# Designing a minibinder against a cyanobacterial histidine kinase

The target is a histidine kinase from Cyanophyceae, or possibly one domain of it. Its binding site is mostly helical, with hydrophobic side chains bordered by charged ones and two short stretches of loop.

Target sequence: MTSDPNTPQTPVVLDDDSSATPAELAEVKNETQALIEAIRAKAQVEAQQAGEFTREAYLSAVRRTRETVEQTKLFDPDKIEESINAIQKEAEKNWHTIAQEVQDFGDRLTEAAKTAWDILMGTDKDSTPKN

The binder has 94 residues in four helices and starts as: SDAEEIAKEFKKIFEVIGEDAAKRFEEIYEKMKSEGASESELLIHFEVLAKHLRDNAEEILEKMSKKKRKKFIKALKKAREEVEKQLEEMRAQQ

Structure prediction before any mutation:
Amino acid sequence: MTSDPNTPQTPVVLDDDSSATPAELAEVKNETQALIEAIRAKAQVEAQQAGEFTREAYLSAVRRTRETVEQTKLFDPDKIEESINAIQKEAEKNWHTIAQEVQDFGDRLTEAAKTAWDILMGTDKDSTPKN
Amino acid sequence: SDAEEIAKEFKKIFEVIGEDAAKRFEEIYEKMKSEGASESELLIHFEVLAKHLRDNAEEILEKMSKKKRKKFIKALKKAREEVEKQLEEMRAQQ
């Protein structure tokens, strides 16, 4: 029946057990990225409307998630810790961008100021002497 | 509440991963609510979980059958659609 032993038939992989394709992986990454961005935008609006959006509150919520997930072992503890540490570092570095997005949601009053505010509020304001 | 509706969609995502993952997700969510987490804190929690899913997508998908991978992608899309719907509703009120 099969006369081609060099075919990459991979009989160890059943039809429903085939490896994820590059297209499936890309779709998952794209959809999760879009989900992340939508959630972030909603969280910023909710916090702004409640008067709660500060850098400390945001980072505190990230740390609370890490601690709770580690205690319940929702994911592999080693992998979630690494992922959350990276997220915490990114959030600390990019707070000025996040704050700018919150200020922008009302009616887009600060679109022109978005770049300037990053320069003034962010980690590289002293590397950009303009405005 | 808006966070409750998003939590329902996240539970469906974890149900595709496994029944234990969905149960643990719900336990974490309910614990955070009982401790007084605000709507924005709950949303940040969902953001962190989504980042973990993105950052570990290859490993997660490799443990799934083809049928489960399709369900996983569909569940991700529905969660995104729910959040986007809520955002659109908020902007329409402004």

Nothing here has been tested in an assay: all structures and effects on binding are a model's predictions. Each round makes one or more replacements in the current lead, the best design so far. Target residues are always labelled as such, and all others belong to the binder.

## Helix 4 and the edges of the site

Round 1 changes Lys77 to Arg in helix 4, where the lysine forms a salt bridge with target Glu27 and rests against target Glu31. Predicted binding is essentially unchanged, and the starting design remains the current lead. Arginine pairs with both glutamates, so either positive side chain seems to serve this acidic patch.

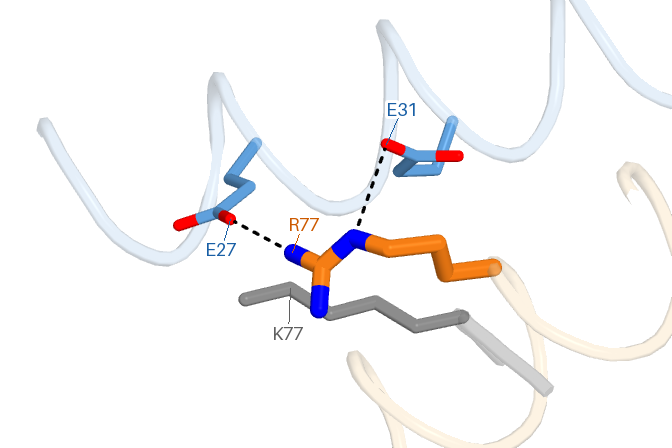
Lys77 to Arg beside target Glu27 and Glu31, with the old side chain gray, the new one orange and target residues blue. These views use one predicted model apiece and draw its polar contacts as dashes; the description keeps to bonds found in a majority of the models.

Round 2 combines Ala21 to Thr, Ile44 to Gln, Arg80 to Lys and Arg91 to Leu. Ala21 grazes target Leu74, Ile44 lies against target Tyr58 and Ala61, Arg80 pairs with target Glu31, and Arg91 has no lasting partner. The variant is predicted to bind about as well and is not kept. Gln44 and Lys80 preserve the old contacts, while Thr21 and Leu91 meet target Leu74 and Leu109, respectively. Losses elsewhere may offset these gains.

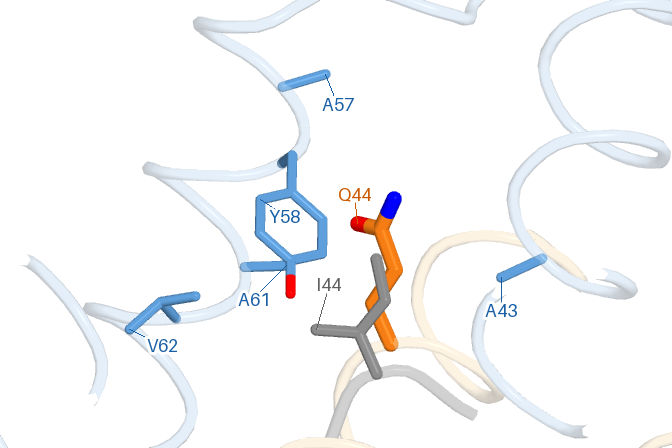
Ile44 to Gln among target Ala43, Ala57, Tyr58, Ala61 and Val62.

## Helices 2 and 3 along the target's loop and helices

Round 3 changes Ala21 to Ser, Arg24 to Lys, Tyr29 to Phe and His45 to Leu. Ala21 and Arg24 sit by target Leu74, Tyr29 makes no stable contact, and His45 hydrogen bonds to target Thr65. Predicted binding stays about level, so the current lead stands. Lys24 gains a hydrogen bond to the backbone of target Lys73, while Leu45 cannot make the one histidine did, perhaps an even trade.

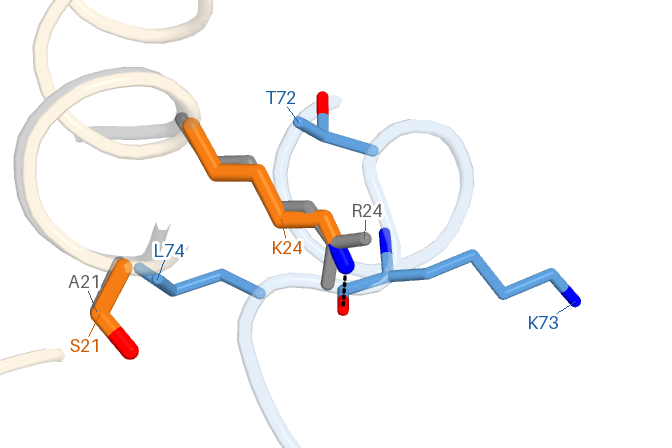
Arg24 to Lys and Ala21 to Ser beside target Thr72, Lys73 and Leu74.

Round 4 brings together Arg24 to Lys, Ile28 to Ala, Glu47 to Tyr and Arg54 to Leu. Arg24 and Ile28 touch target Leu74, with Ile28 also covering target Thr68, Val69 and Thr72. Glu47 makes a salt bridge to target Arg40 and a hydrogen bond to target Tyr58. Arg54 lies along target Thr32 and Ile36 and hydrogen bonds to target Gln33.

This design is predicted to bind better and becomes the current lead, with all four replacements. Tyr47 lies against target Ile36, Arg40 and Ile87, and Leu54 against target Lys29, Thr32 and Ile36. Lys24 again bonds to the loop backbone, and Ala28 touches only target Thr68. The surface around target Ile36 plausibly prefers nonpolar cover to charges, although no single replacement can be credited.

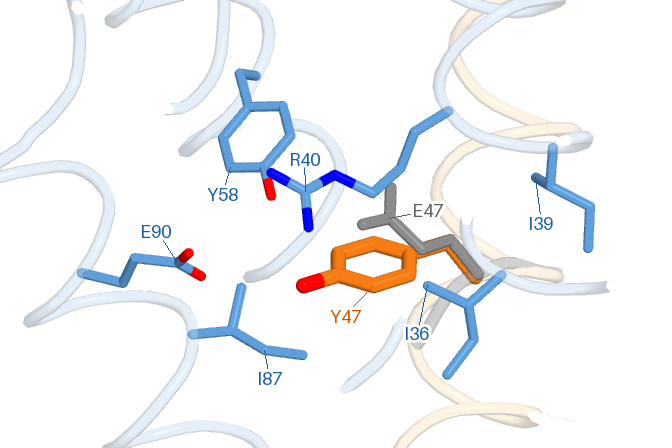
Glu47 to Tyr among target Ile36, Arg40, Tyr58 and Ile87.

Round 5 changes Asp2 to Trp, Tyr47 to Met, Val48 to Gln and Arg80 to Tyr. Asp2 and Arg80 form salt bridges with target Lys42 and Glu31, respectively. Tyr47 and Val48 share target Ile87, and Val48 also meets target Val62, Thr65 and Ile84. Predicted binding is sharply reduced, and the set is dropped. Both salt bridges vanish, Met47 misses target Ile87, and Gln48 loses target Val62 and Ile84. A polar amide in that hydrophobic pocket is one likely cost among several.

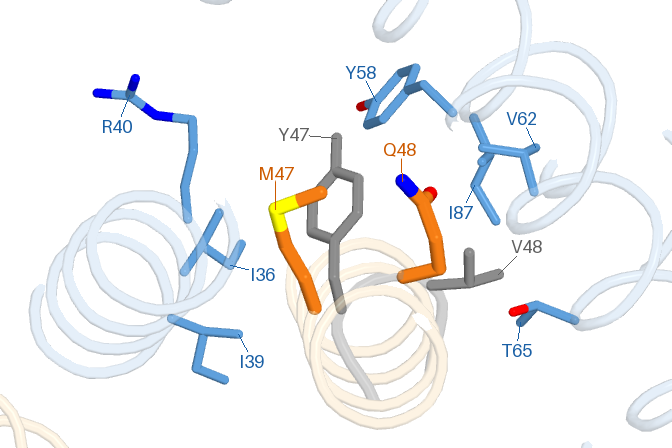
Val48 to Gln and Tyr47 to Met near target Ile36, Arg40, Val62, Thr65 and Ile87.

Round 6 changes only Glu58 to Leu, where helix 3 meets target Leu25. The variant is predicted to bind more tightly and takes over as the current lead. Leu58 keeps the same partner, and elsewhere Arg69 gains a hydrogen bond to the backbone of target Asp17. Leucine probably suits this hydrophobic neighbour because it can be buried without stripping water from a charge.

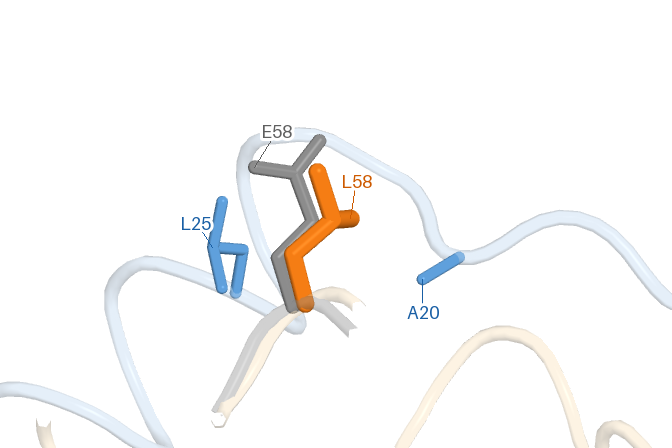
Glu58 to Leu beside target Ala20 and Leu25.

## Along the target's first long helix

Round 7 changes Val83 to His in helix 4, where valine fits against target Ala38, Ile39 and Lys42. The result is predicted to bind far worse and is set aside. Histidine touches target Leu35 in place of target Lys42, and distant Lys24 loses its backbone hydrogen bond. The larger, more polar ring may fit poorly enough to shift the whole binder.

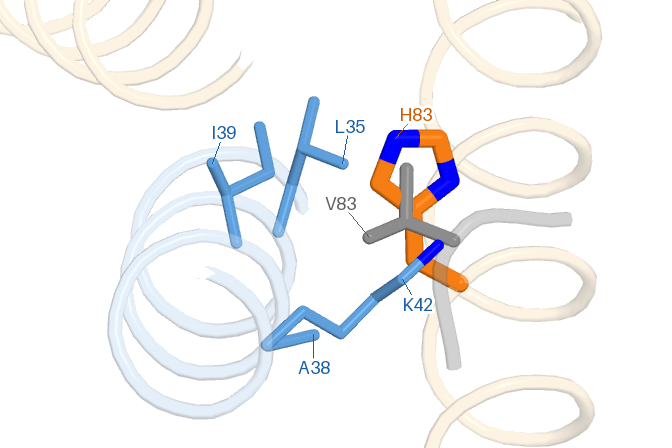
Val83 to His among target Leu35, Ala38, Ile39 and Lys42.

Round 8 tries Ala37 to Glu, Ala50 to Gln, Ala57 to Val and Arg69 to Asn. Ala37 skims target Arg64, Ala50 sits on target Ile36, and Ala57 lies near target Val28. Arg69 pairs with target Glu24 and bonds to the backbone of target Asp17 and Ser19. Predicted binding falls steeply, leaving the current lead in place. The model cannot place this variant reliably, so crowding at position 50 and loss of arginine's reach are only conjectures.

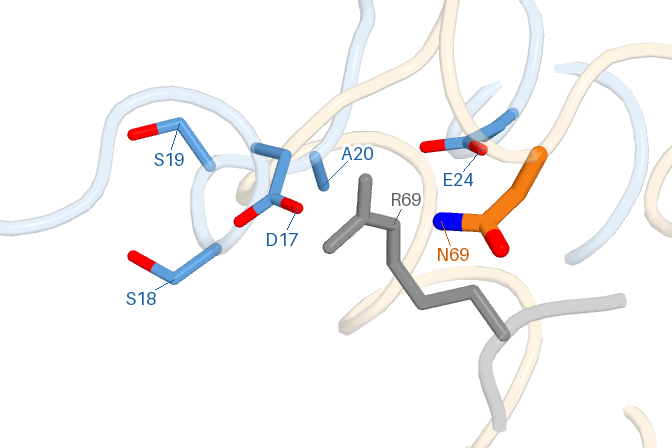
Arg69 to Asn near target Asp17, Ser19 and Glu24, with the variant laid onto the earlier design's pose.

Round 9 combines Ile6 to Asp, Ala50 to Ile, Leu54 to Tyr and Arg80 to Asn. Ile6 touches target Lys42, Ala50 and Leu54 share target Ile36, and Arg80 pairs with target Glu31. The variant is predicted to bind much more weakly and is discarded. Asp6 gains a salt bridge with target Lys42, Ile50 reaches more of the helix, and Tyr54 keeps leucine's partners, so the contacts explain little. Added bulk may strain the fit, and Asn80 offers only a hydrogen bond in place of a salt bridge.

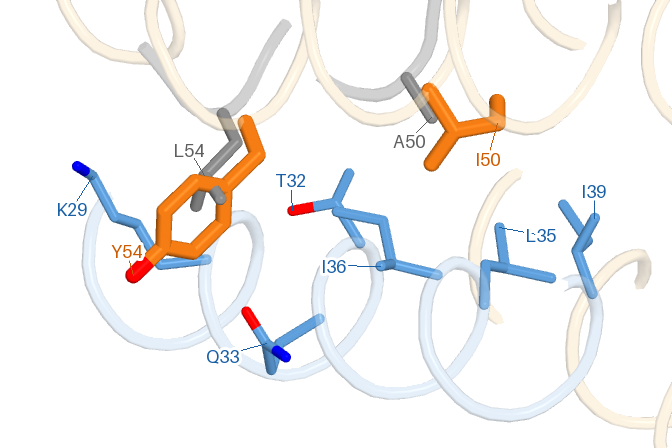
Leu54 to Tyr and Ala50 to Ile along target Lys29, Thr32, Leu35, Ile36 and Ile39.

Round 10 changes Met64 to His in a binder loop that just brushes target Ser18. Predicted binding is reduced, and methionine stays. Histidine finds no stable partner, and Arg69 loses its bond to target Asp17. The effect may be indirect, through the way this loop positions helix 4.

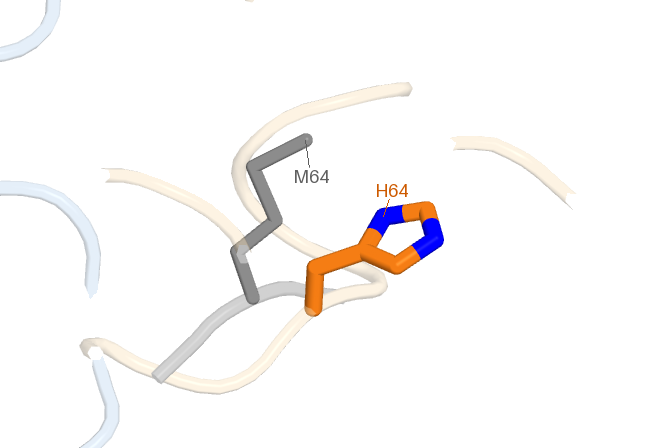
Met64 to His, with no target residue close enough to be drawn.

## Either side of the target's central loop

Round 11 changes Lys31 to Arg in helix 2. The lysine lies against target Thr68 and Gln71 and hydrogen bonds to the latter. This variant is predicted to bind worse and is not adopted. Arginine keeps the hydrogen bond but no longer nestles against target Gln71, suggesting that shape matters here as well as charge.

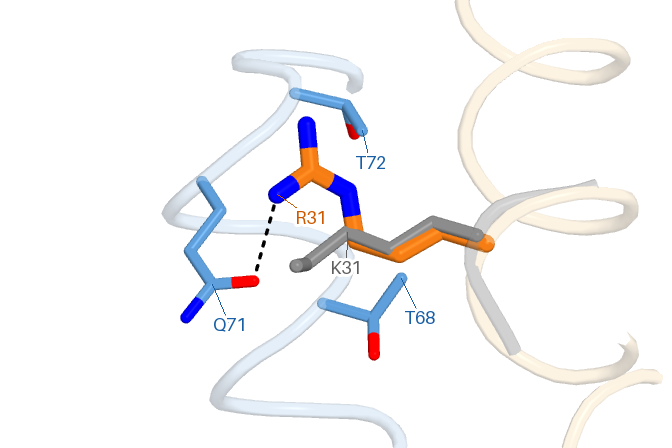
Lys31 to Arg beside target Thr68, Gln71 and Thr72.

Round 12 changes His52 to Leu, where the ring contacts target Phe75, Lys79 and Ile80. Predicted binding weakens, so histidine is retained. Leucine exchanges target Lys79 for target Ser83, and Lys24 loses its hold on target Lys73. A flat, partly polar ring may match this mixed surface better than a purely hydrophobic side chain.

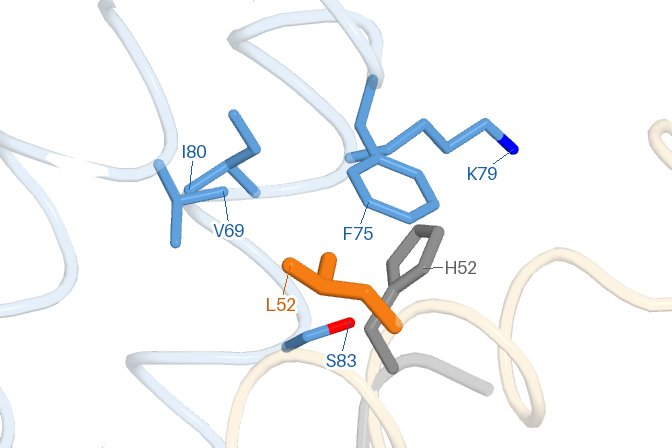
His52 to Leu among target Phe75, Lys79, Ile80 and Ser83.

Round 13 changes Asp55 to Leu, one turn further along helix 3, where aspartate hydrogen bonds to target Ser83. The design is predicted to bind far more weakly and is dropped. Leucine still touches the serine but cannot bond to it, and Lys24 loses target Lys73 and Leu74. Covering a hydroxyl while removing its partner is a likely penalty.

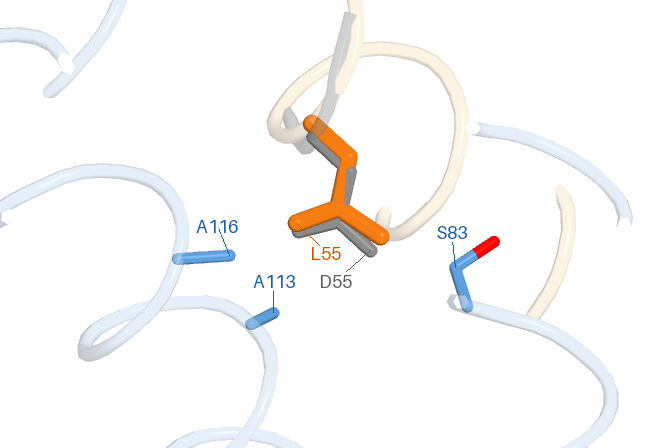
Asp55 to Leu near target Ser83, Ala113 and Ala116, with the old binder laid onto the new pose.

## Around target Val28 and across the interface

Round 14 tries Lys31 to Trp, Leu43 to Val, His52 to Asn and Leu76 to Phe. In that order, the old residues touch target Gln71, Ala43, Phe75 and Val28, among others. Predicted binding is greatly reduced, and none is carried forward. No trustworthy model of the complex emerges, so contacts cannot supply a reason, although positions 31 and 52 each appear sensitive when changed alone.

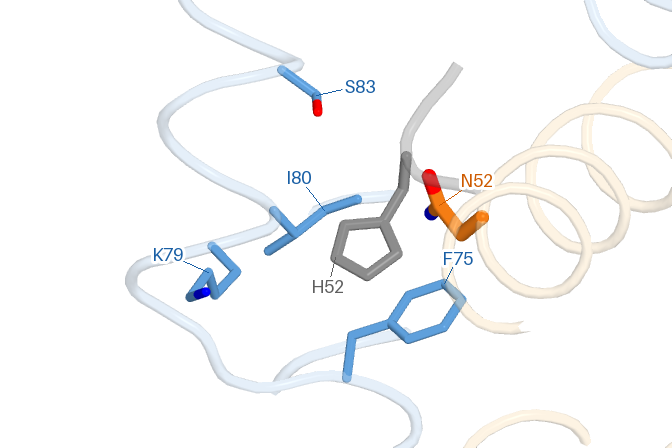
His52 to Asn near target Phe75, Lys79, Ile80 and Ser83, with the variant laid onto the earlier design's pose.

Round 15 changes Ile6 to Glu, Glu27 to Leu, Lys31 to Glu and Leu61 to Val. Ile6 meets target Lys42, the binder's Glu27 meets target Thr72, Lys31 bonds to target Gln71, and Leu61 spans target Ala20, Leu25 and Val28. The set is predicted to bind worse, and the current lead holds. Glu6 forms a salt bridge with target Lys42, but Leu27 and Glu31 make only glancing contact, and Val61 reaches just target Val28. These losses probably outweigh the new charge pair.

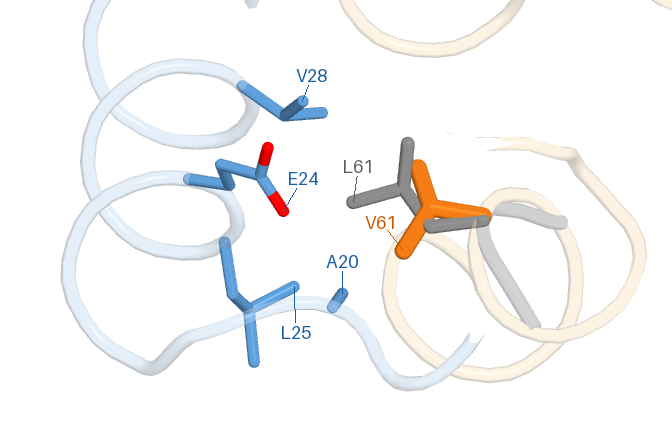
Leu61 to Val beside target Ala20, Glu24, Leu25 and Val28.

Round 16 combines Leu58 to Gly, Leu61 to Phe, Leu76 to Phe and Arg80 to Pro. Between them the leucines cover target Ala20, Leu25 and Val28, while Arg80 pairs with target Glu31. Predicted binding drops a long way, and the variant is not kept. Phe61 adds target Glu24 and Phe76 moves to target Glu31, Thr32 and Leu35, but Gly58 hardly reaches target Leu25 and Pro80 loses the salt bridge. Glycine and proline also tend to destabilize helices, which may contribute.

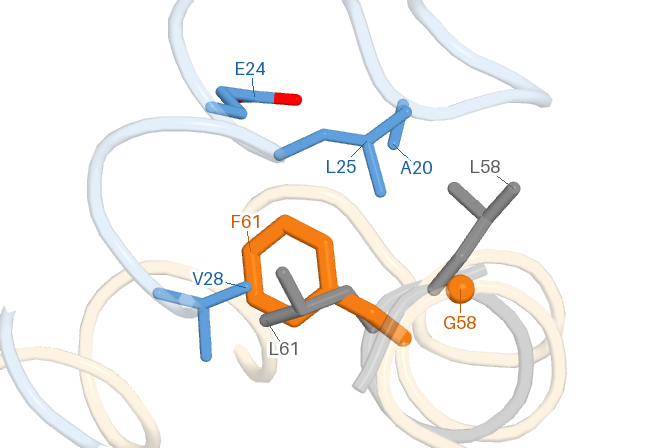
Leu61 to Phe and Leu58 to Gly beside target Ala20, Glu24, Leu25 and Val28.

## The interface as a whole

The best design overall comes from round 6 and is predicted to bind far better than the start. It carries Arg24 to Lys, Ile28 to Ala, Glu47 to Tyr, Arg54 to Leu and Glu58 to Leu.

Final sequence: SDAEEIAKEFKKIFEVIGEDAAKKFEEAYEKMKSEGASESELLIHFYVLAKHLLDNALEILEKMSKKKRKKFIKALKKAREEVEKQLEEMRAQQ

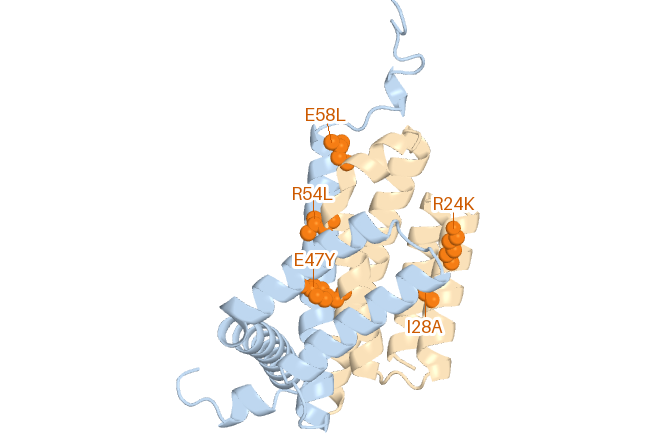
The final complex, with the target pale blue, the binder pale orange and the side chains that differ from the start as orange spheres.

The predictions favor a largely hydrophobic face on helix 3, with Tyr47, Val48, Leu54, Leu58 and Leu61 covering target Leu25, Val28, Ile36, Val62 and Ile87. Of these, only Leu58 is tested alone. They also favor particular polar side chains: Asp55 at target Ser83, His52 by target Phe75 and Lys79, and Lys31 at target Gln71. On helix 4, they favor compact, nonpolar Val83 and are consistent with positive charges at positions 69, 77 and 80, facing target Glu24, Glu27 and Glu31.

Single replacements argue against leucine at 52 or 55, histidine at 64 or 83, and arginine at 31. Less certainly, the combined replacements argue against bulk at 50, a polar side chain at 48, and glycine or proline within the contacting helices.